# Reading an antibody interface on a DksA/TraR zinc finger protein

The target is a bacterial protein containing a DksA/TraR C4-type zinc finger domain. The site combines a helical surface with cysteine-bearing loops and is rich in charged side chains. The binder is an antibody Fv.

Target sequence: MDSLAREARDALVQRGERLRSRARPPPSVPEPGSLLSEAERQELLDIDAALQRIAGGQFGRCERCGGAMGRHRLRAIPEARYCMTCATLGR

Starting design: VH: EVQLLESGGGLVQPGGSLRLSCAASGFTFSDYTMSWVRQAPGKGLEWVSSIAWKGGLAYYADSVKGRFTISRDNSKNTLYLQMNSLRAEDTAVYYCARELILVKGSSRYLDVWGQGTTVTVSS VL: QAVLTQPASLSASPGASASLTCTLRSGISVYLYNIYWYQQKPGSPPQYLLRYFSDSYKQQGSGVPSRFSGSKDASANAGILLISGLQSEDEADYYCMILYNIRLVFGGGTKLTVL

Computed backbone of the complex, before any changes:
């Protein structure tokens, strides 16, 4: 595992733990289990998938086209699922 | 009409190998992630593997990792599954499926399925 | 423990409703996942029915009758497929699925019998 992937793994684990800790308190308030927004739910799922890609030696691969993502993008968004081209396609 | 047609199934001894093919038509094959899903006799569905458009990313179920290899030839509109070191528990109908990926919401689901090809591993 | 658990069978009368459950393993919250549903009739491949995340984020498969709908039961940690106005043609196996990390994970399936 190269240093970028190791750095990303450590950051993603920490961010994932923070999000999970916010998702679980059973509220005594009537808002049921909605402590994460849809965007935060999506972030958590992206983090978990990126950790699996790192573990499998596939860090930085686009889930749609399979192309490699640049190191600057991966440093900024280690949880990215899609390259820039696929992300702008929307579908 | 979108169609997926699997072939290459058959009877094989444990430890043997088979290569499955899935011919795609009616859509731009290179624009879709593709999957293999299997179903043992009388049992449920089990996802086996998925592959991105250009084949640069593939995912495998733990039960097949290291033994099966998914691949595709976009010039032939064909998906493949190379199955090595076959075991009795690999006996199943193998379905080829097209994945629909929705970038927003990170949705991945199987919108088109083939008819399946049967693999039997027995001594 | 299986990631998704479905009852093996369920029976219901024509015209009635059937509620098919898909329970996620302890430690995996149904609230965070899209729940996908597939129908498989004997001798045929599965067909996609619908997905449900919330009332504001759900999608019906092409040609799937509106009497099929999804929901969640948070207290049971389960996704729900509701089939109302049951018809004999609804007799089939039903599978739930989630995207768990990078894997597509299916439940064991429920055989629905319409008597």

Every structure and every effect on binding described here comes from computation, with nothing measured at the bench. The prefixes H: and L: mark the binder's heavy and light chains, and target residues have no prefix. Numbering runs sequentially along each chain.

At the start, CDR-H2 lies along the target loop from Gln58 to Cys65, CDR-H3 reaches Arg81 and Tyr82, and the light chain covers the helix from Glu38 to Gln52. Each step tests one or more swaps against the baseline, meaning the best design so far.

## Step 1: H:p.Ser106Asp

With aspartate at this CDR-H3 position, predicted affinity decreases, so serine stays. The serine hydrogen-bonds to Asp46 and Arg81. Aspartate makes a salt bridge with Arg81 but also sits near Asp46 and Glu63, where repulsion probably outweighs that gain. Elsewhere, H:Tyr59 loses its hydrogen bond to Glu63.

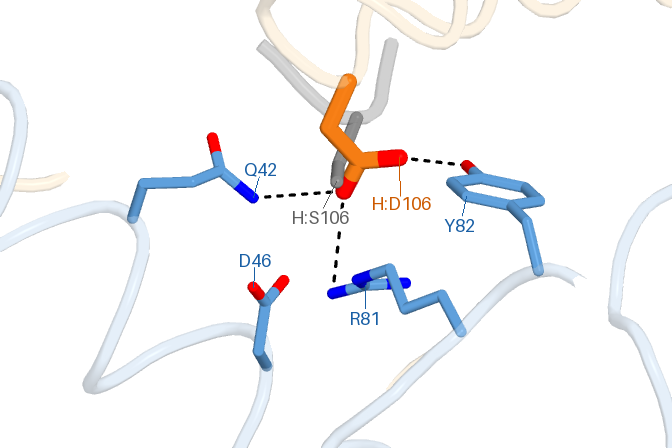
H:p.Ser106Asp beside Asp46 and Arg81, with the old side chain gray, the new one orange and target residues blue. These views use one predicted model apiece and draw its polar contacts as dashes; the text follows the consensus of the predictions, so the two can differ.

## Step 2: L:p.Asn101Ser

Serine in CDR-L3 makes the modelled interaction stronger and joins the baseline. Asparagine rests against Gln52, whereas serine hydrogen-bonds to the backbone of Asp48. The shorter side chain seems to place its polar group better against the helix.

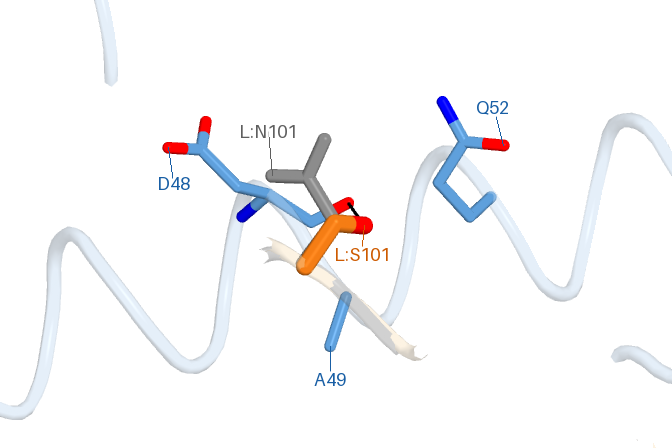
L:p.Asn101Ser with Asp48, Ala49 and Gln52.

## Step 3: H:p.Thr33Val/L:p.Phe53Leu

This variant is more likely to bind, by the model, and both swaps carry forward. In CDR-H1, threonine only grazes Arg64, while valine packs against it, plausibly suiting the arginine's hydrocarbon stem. In CDR-L2, leucine gives up most of phenylalanine's contact with Glu38 and Arg41. Meanwhile L:Tyr31 gains a hydrogen bond to the Leu36 backbone, and H:Ser106 loses its bond to Asp46. Neither swap can take sole credit.

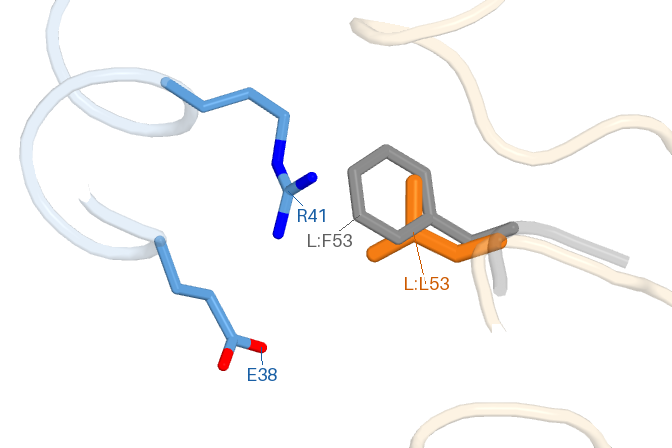
L:p.Phe53Leu next to Glu38 and Arg41.

## Step 4: H:p.Asp31Asn/H:p.Ser106Thr

Predicted affinity is essentially unchanged, and the baseline stands. Asparagine in CDR-H1 drops the aspartate's salt bridge with Arg91. Threonine in CDR-H3 keeps the hydrogen bond that serine now makes to Gln42 and adds contact with Arg81. The loss and gain may cancel, or both may matter little.

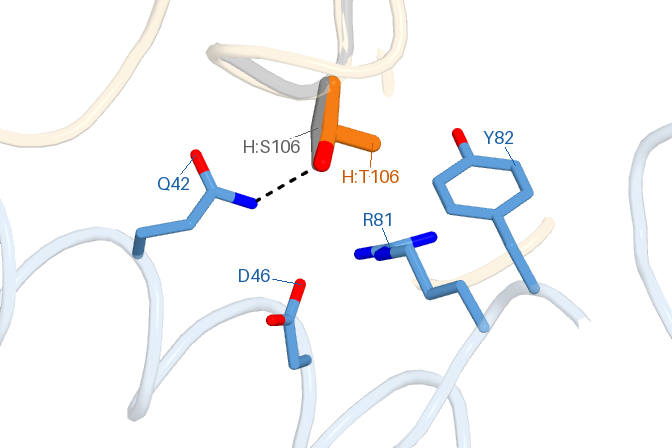
H:p.Ser106Thr among Gln42, Asp46, Arg81 and Tyr82.

## Step 5: H:p.Leu57Tyr/L:p.Leu32Gln

The modelled interaction gets far weaker, so both leucines remain. In the baseline, H:Leu57 of CDR-H2 lies against Gln58, Arg61 and Glu63, and L:Leu32 of CDR-L1 meets Arg41. The variant cannot be placed reliably on the target, leaving no new contacts to interpret.

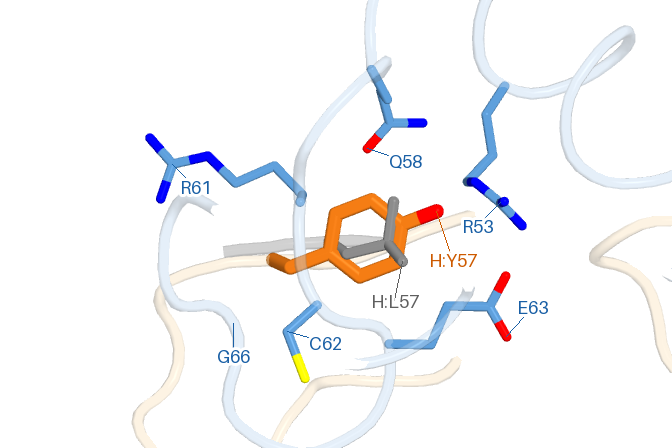
H:p.Leu57Tyr near Gln58, Arg61 and Glu63.

## Step 6: H:p.Leu57Tyr/L:p.Leu32Tyr

With tyrosine at both positions, predicted affinity decreases sharply and the pair is dropped. H:Tyr57 touches Arg61 and Gly66 but leaves Gln58 and Glu63, while L:Tyr32 trades Arg41 for Leu44 and Leu45. Nearby H:Tyr59 loses its contacts with Arg53 and Glu63, hydrogen bond included, which suggests that added bulk disturbs how CDR-H2 sits.

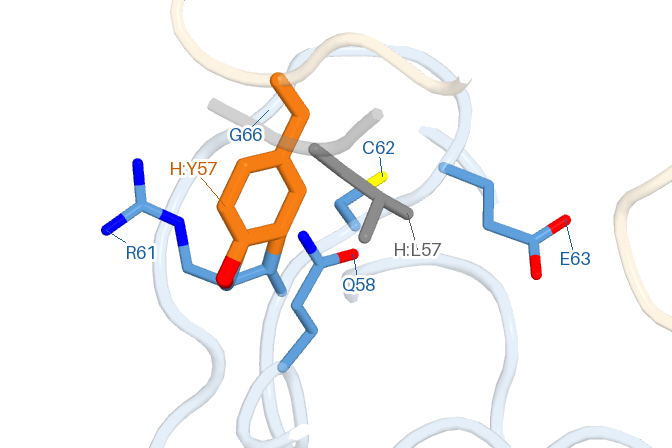
H:p.Leu57Tyr with Gln58, Arg61, Glu63 and Gly66.

## Step 7: H:p.Trp53Ala

Trimming this CDR-H2 tryptophan to alanine increases predicted affinity and sets a new baseline. The ring's packing against Arg64 and Cys65 disappears, but the main-chain hydrogen bond with Arg64 survives. The contacts alone do not explain the gain. Perhaps the ring costs more to accommodate than its packing returns.

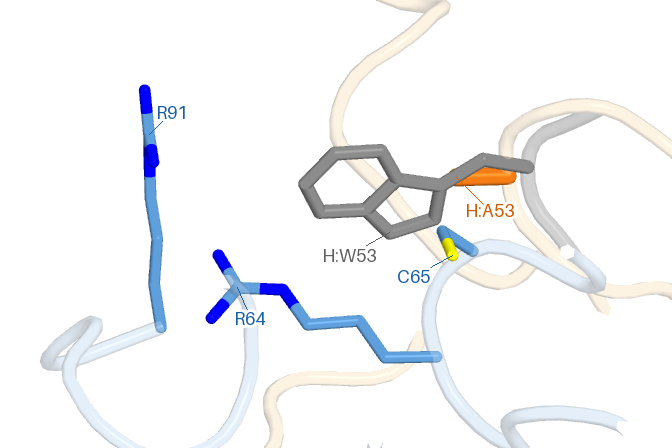
H:p.Trp53Ala beside Arg64, Cys65 and Arg91.

## Step 8: H:p.Gly55Arg/H:p.Leu102Ile

By the model, this pair is less likely to bind, and it is set aside. Where glycine in CDR-H2 hardly meets the target, arginine adds a main-chain hydrogen bond with Cys65 and contact with Gly66 and Gly67. However, H:Leu57 leaves Glu63, and H:Tyr59 loses both Arg53 and its bond to Glu63, apparently a poor trade. In CDR-H3, leucine and isoleucine alike only brush the target.

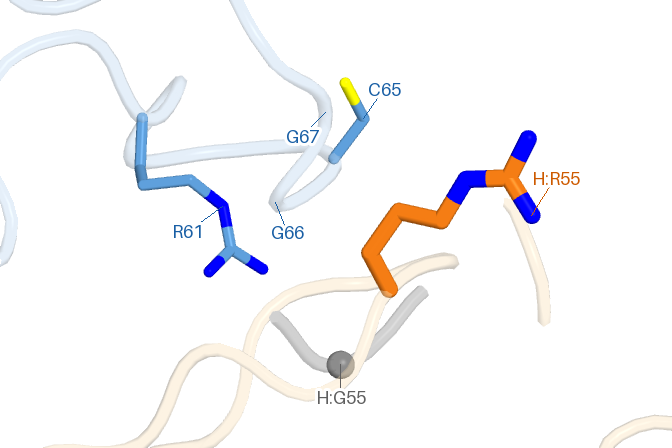
H:p.Gly55Arg with Cys65, Gly66 and Gly67.

## Step 9: H:p.Leu57Phe/L:p.Leu32Trp

These aromatics leave the modelled interaction much weaker, and neither is kept. H:Phe57 retains leucine's partners, and L:Trp32 adds Ala23 and Leu36 to Arg41 and Leu44. Yet H:Ala58 loses its backbone hydrogen bond to Gln58, and H:Tyr59 parts from Arg53. The larger rings may gain surface at their neighbours' expense.

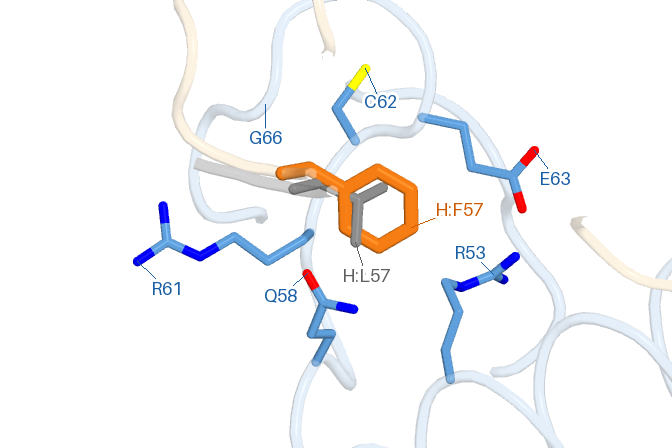
H:p.Leu57Phe among Arg53, Gln58, Arg61 and Glu63.

## Step 10: H:p.Arg108Ser/L:p.Ser54Tyr

Predicted affinity increases, and both swaps enter the baseline. In CDR-H3, arginine forms a salt bridge with Glu63 but lies close to the like charge of Arg81; serine does neither. In CDR-L2, tyrosine hydrogen-bonds to Glu38, which serine scarcely reaches. H:Ile101 also picks up Arg91, while H:Ser106 releases Gln42. Less repulsion, the new contacts or both could account for the gain.

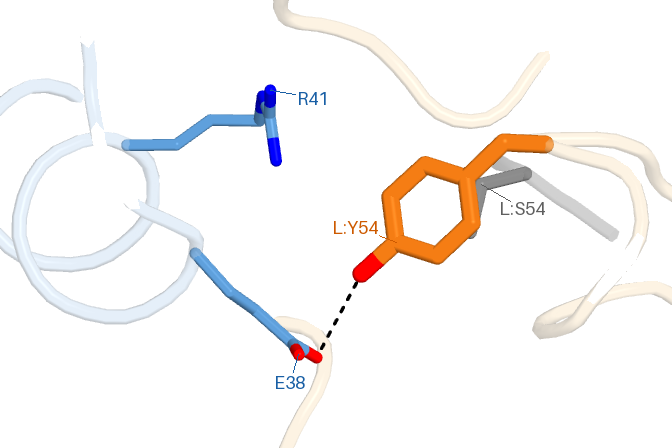
L:p.Ser54Tyr alongside Glu38 and Arg41.

## Step 11: H:p.Lys54Ile/L:p.Tyr54Ser

The modelled interaction gets weaker, so the baseline holds. Isoleucine in CDR-H2 preserves lysine's packing and main-chain bond with Cys65. Returning to serine in CDR-L2 removes the bond to Glu38, and H:Ile101 loses Arg91. This points to a useful role for L:Tyr54, although the heavy-chain swap may contribute.

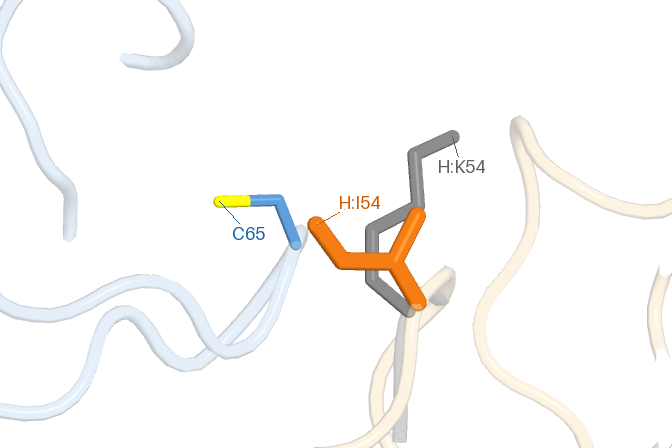
H:p.Lys54Ile next to Cys65.

## Step 12: H:p.Leu57Lys

Lysine here makes the design far less likely to bind, by the model, and is rejected. No dependable complex emerges, but this single swap isolates H:Leu57 as important. Leucine's compact nonpolar side chain probably suits the stems of Gln58, Arg61 and Glu63, whereas lysine would bring positive charge near Arg61.

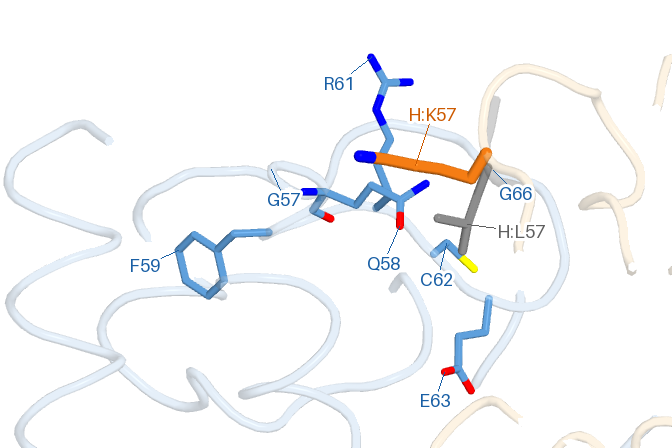
H:p.Leu57Lys laid onto the baseline's pose, near Gln58, Arg61 and Glu63.

## Step 13: H:p.Ile101Phe/L:p.Leu32Tyr

A large decrease in predicted affinity rules this pair out. In CDR-H3, phenylalanine keeps Arg64 and Tyr82 and exchanges Arg91 for Cys86, Leu89 and Gly90. L:Tyr32 keeps Arg41 but not Leu44. The H:Asp31 salt bridge, the H:Val103 contact with Tyr82 and the L:Ser101 bond to Asp48 all vanish, suggesting a poorer fit across both chains.

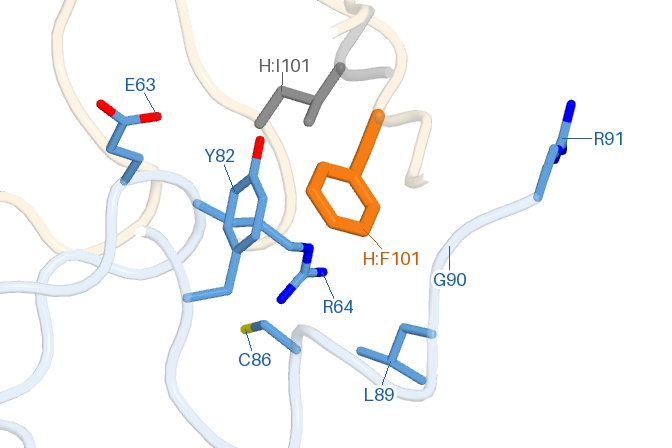
H:p.Ile101Phe with Arg64, Tyr82, Cys86 and Arg91.

## Step 14: H:p.Gly55Phe/H:p.Ser107Gly

Together these weaken the modelled interaction, leaving the baseline as it is. Phenylalanine lies across Cys65, Gly66 and Gly67 and gains backbone hydrogen bonds, while the CDR-H3 position stays marginal beside Tyr82. As in step 8, H:Leu57 slips off Glu63, and H:Tyr59 loses Arg53 and its Glu63 bond. The repeated pattern suggests that a large replacement for H:Gly55 shifts the loop.

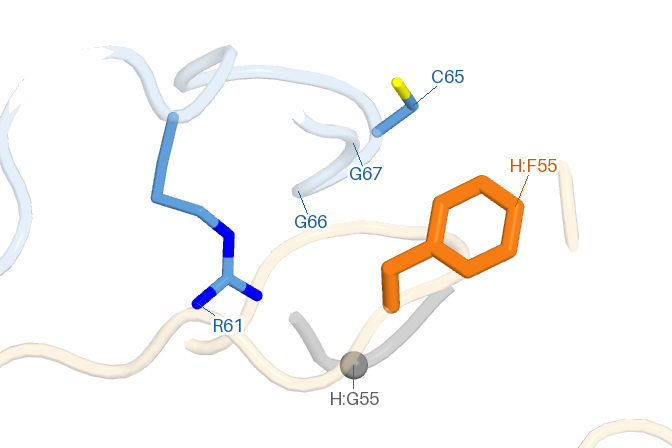
H:p.Gly55Phe beside Arg61, Cys65, Gly66 and Gly67.

## Step 15: H:p.Ala52Ser/L:p.Leu32Tyr

Binding becomes much less likely, by the model, and both swaps are discarded. Serine in CDR-H2 touches Cys65 as alanine does, and L:Tyr32 trades Leu44 for Ala23. Arg91 loses its salt bridge with H:Asp31 and its contact with H:Ile101. These changes only partly explain so large a drop.

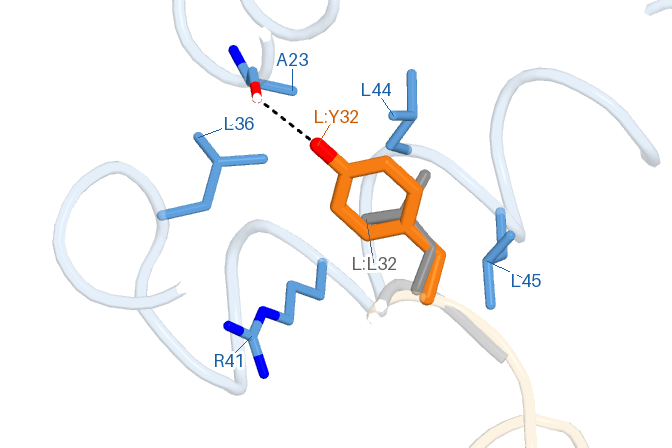
L:p.Leu32Tyr among Ala23, Arg41 and Leu44.

## Step 16: H:p.Leu57Asn/L:p.Tyr31Leu

Predicted affinity decreases steeply, and the baseline stays. L:Tyr31 of CDR-L1 normally covers Gly33, Ser34 and Arg41, and H:Leu57 supplies nonpolar packing on the target loop. Altering both may loosen separate parts of the interface, but the variant's placement is too uncertain to tell.

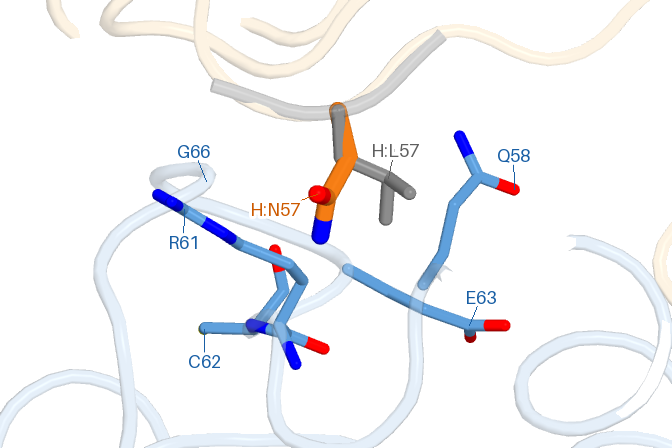
H:p.Leu57Asn overlaid on the baseline's pose, with Gln58, Arg61 and Glu63.

## Step 17: H:p.Ala52Trp/H:p.Gly56Arg

Enlarging these CDR-H2 residues makes the modelled interaction far weaker, so neither swap is adopted. H:Ala52 sits directly against Cys65, and H:Gly56 skims Arg61, Cys65 and Gly66. Crowding is a reasonable guess, though there is no trustworthy structure to confirm it.

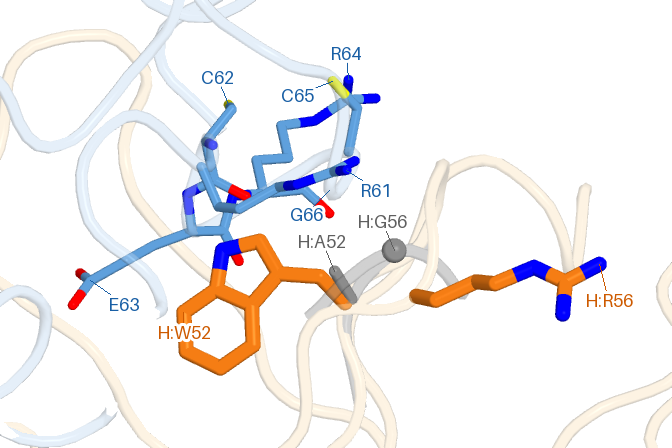
H:p.Ala52Trp/H:p.Gly56Arg placed on the baseline's pose, beside Arg61 through Gly66.

## Step 18: H:p.Val33Asp/L:p.Leu99Asp

With these aspartates, the design is far less likely to bind, by the model, and the baseline is retained. H:Val33 packs against Arg64, and L:Leu99 of CDR-L3 lies at the edge of Arg81. Despite those nearby positive charges, the variant finds no convincing position. The cost of burying carboxylates, or repulsion from Glu63, could be responsible.

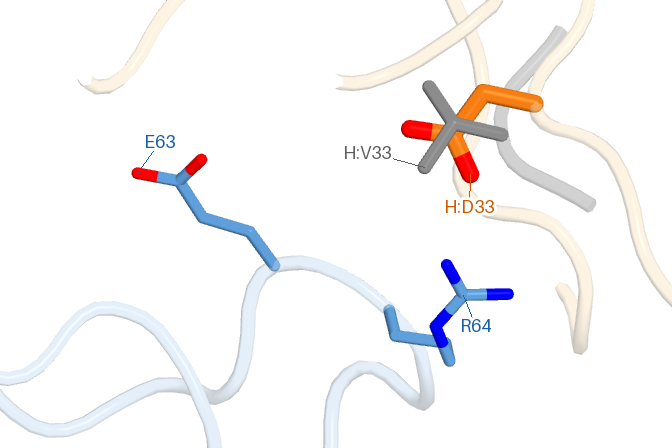
H:p.Val33Asp next to Glu63 and Arg64.

## The best design in the series

The baseline from step 10 ranks highest, with predicted affinity far above that of the start. It carries H:p.Thr33Val/H:p.Trp53Ala/H:p.Arg108Ser and L:p.Phe53Leu/L:p.Ser54Tyr/L:p.Asn101Ser, and its interface is modelled with confidence.

Final design: VH: EVQLLESGGGLVQPGGSLRLSCAASGFTFSDYVMSWVRQAPGKGLEWVSSIAAKGGLAYYADSVKGRFTISRDNSKNTLYLQMNSLRAEDTAVYYCARELILVKGSSSYLDVWGQGTTVTVSS VL: QAVLTQPASLSASPGASASLTCTLRSGISVYLYNIYWYQQKPGSPPQYLLRYLYDSYKQQGSGVPSRFSGSKDASANAGILLISGLQSEDEADYYCMILYSIRLVFGGGTKLTVL

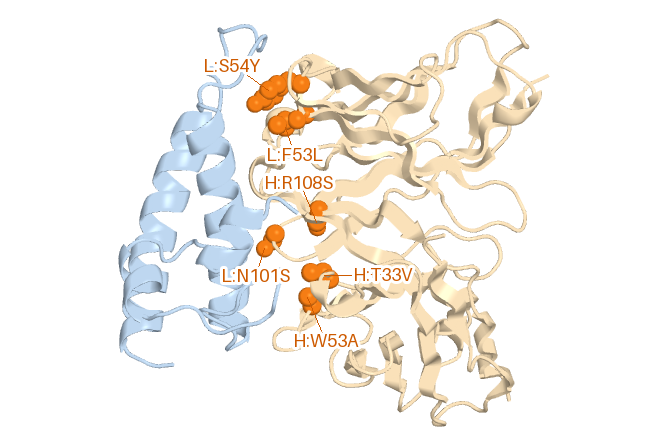
The whole final complex, with the target pale blue, the binder pale orange and side chains that differ from the start as orange spheres.

## What this target wants from a binder

Along the Gln58 to Cys65 loop, the predictions favor a close backbone fit. H:Ala53 and H:Lys54 make main-chain bonds with Arg64 and Cys65, flanked by the small H:Ala52, H:Gly55 and H:Gly56. H:Leu57 provides compact nonpolar packing, and H:Tyr59 offers a hydroxyl to Glu63. Every step that loses that hydrogen bond lowers predicted affinity.

Around Arg64 and Tyr82, the favored design uses the branched aliphatic side chains of H:Val33, H:Ile101 and H:Val103. On and beside the helix, L:Tyr31, L:Leu32, L:Tyr33 and L:Ile102 supply packing. Neutral hydroxyls supply hydrogen bonds, from L:Tyr54 to Glu38, H:Ser106 to Asp46 and L:Ser101 to the Asp48 backbone.

The predictions argue against replacing H:Leu57 with a charged residue, and probably a polar or aromatic one. Replacements of L:Leu32 also fare badly, though always alongside another swap. Added charge looks risky near Asp46, Glu63 and Arg81, where attracting one residue can mean repelling another. Extra bulk in CDR-H2 is likewise disfavored, as its new contacts tend to displace those already there.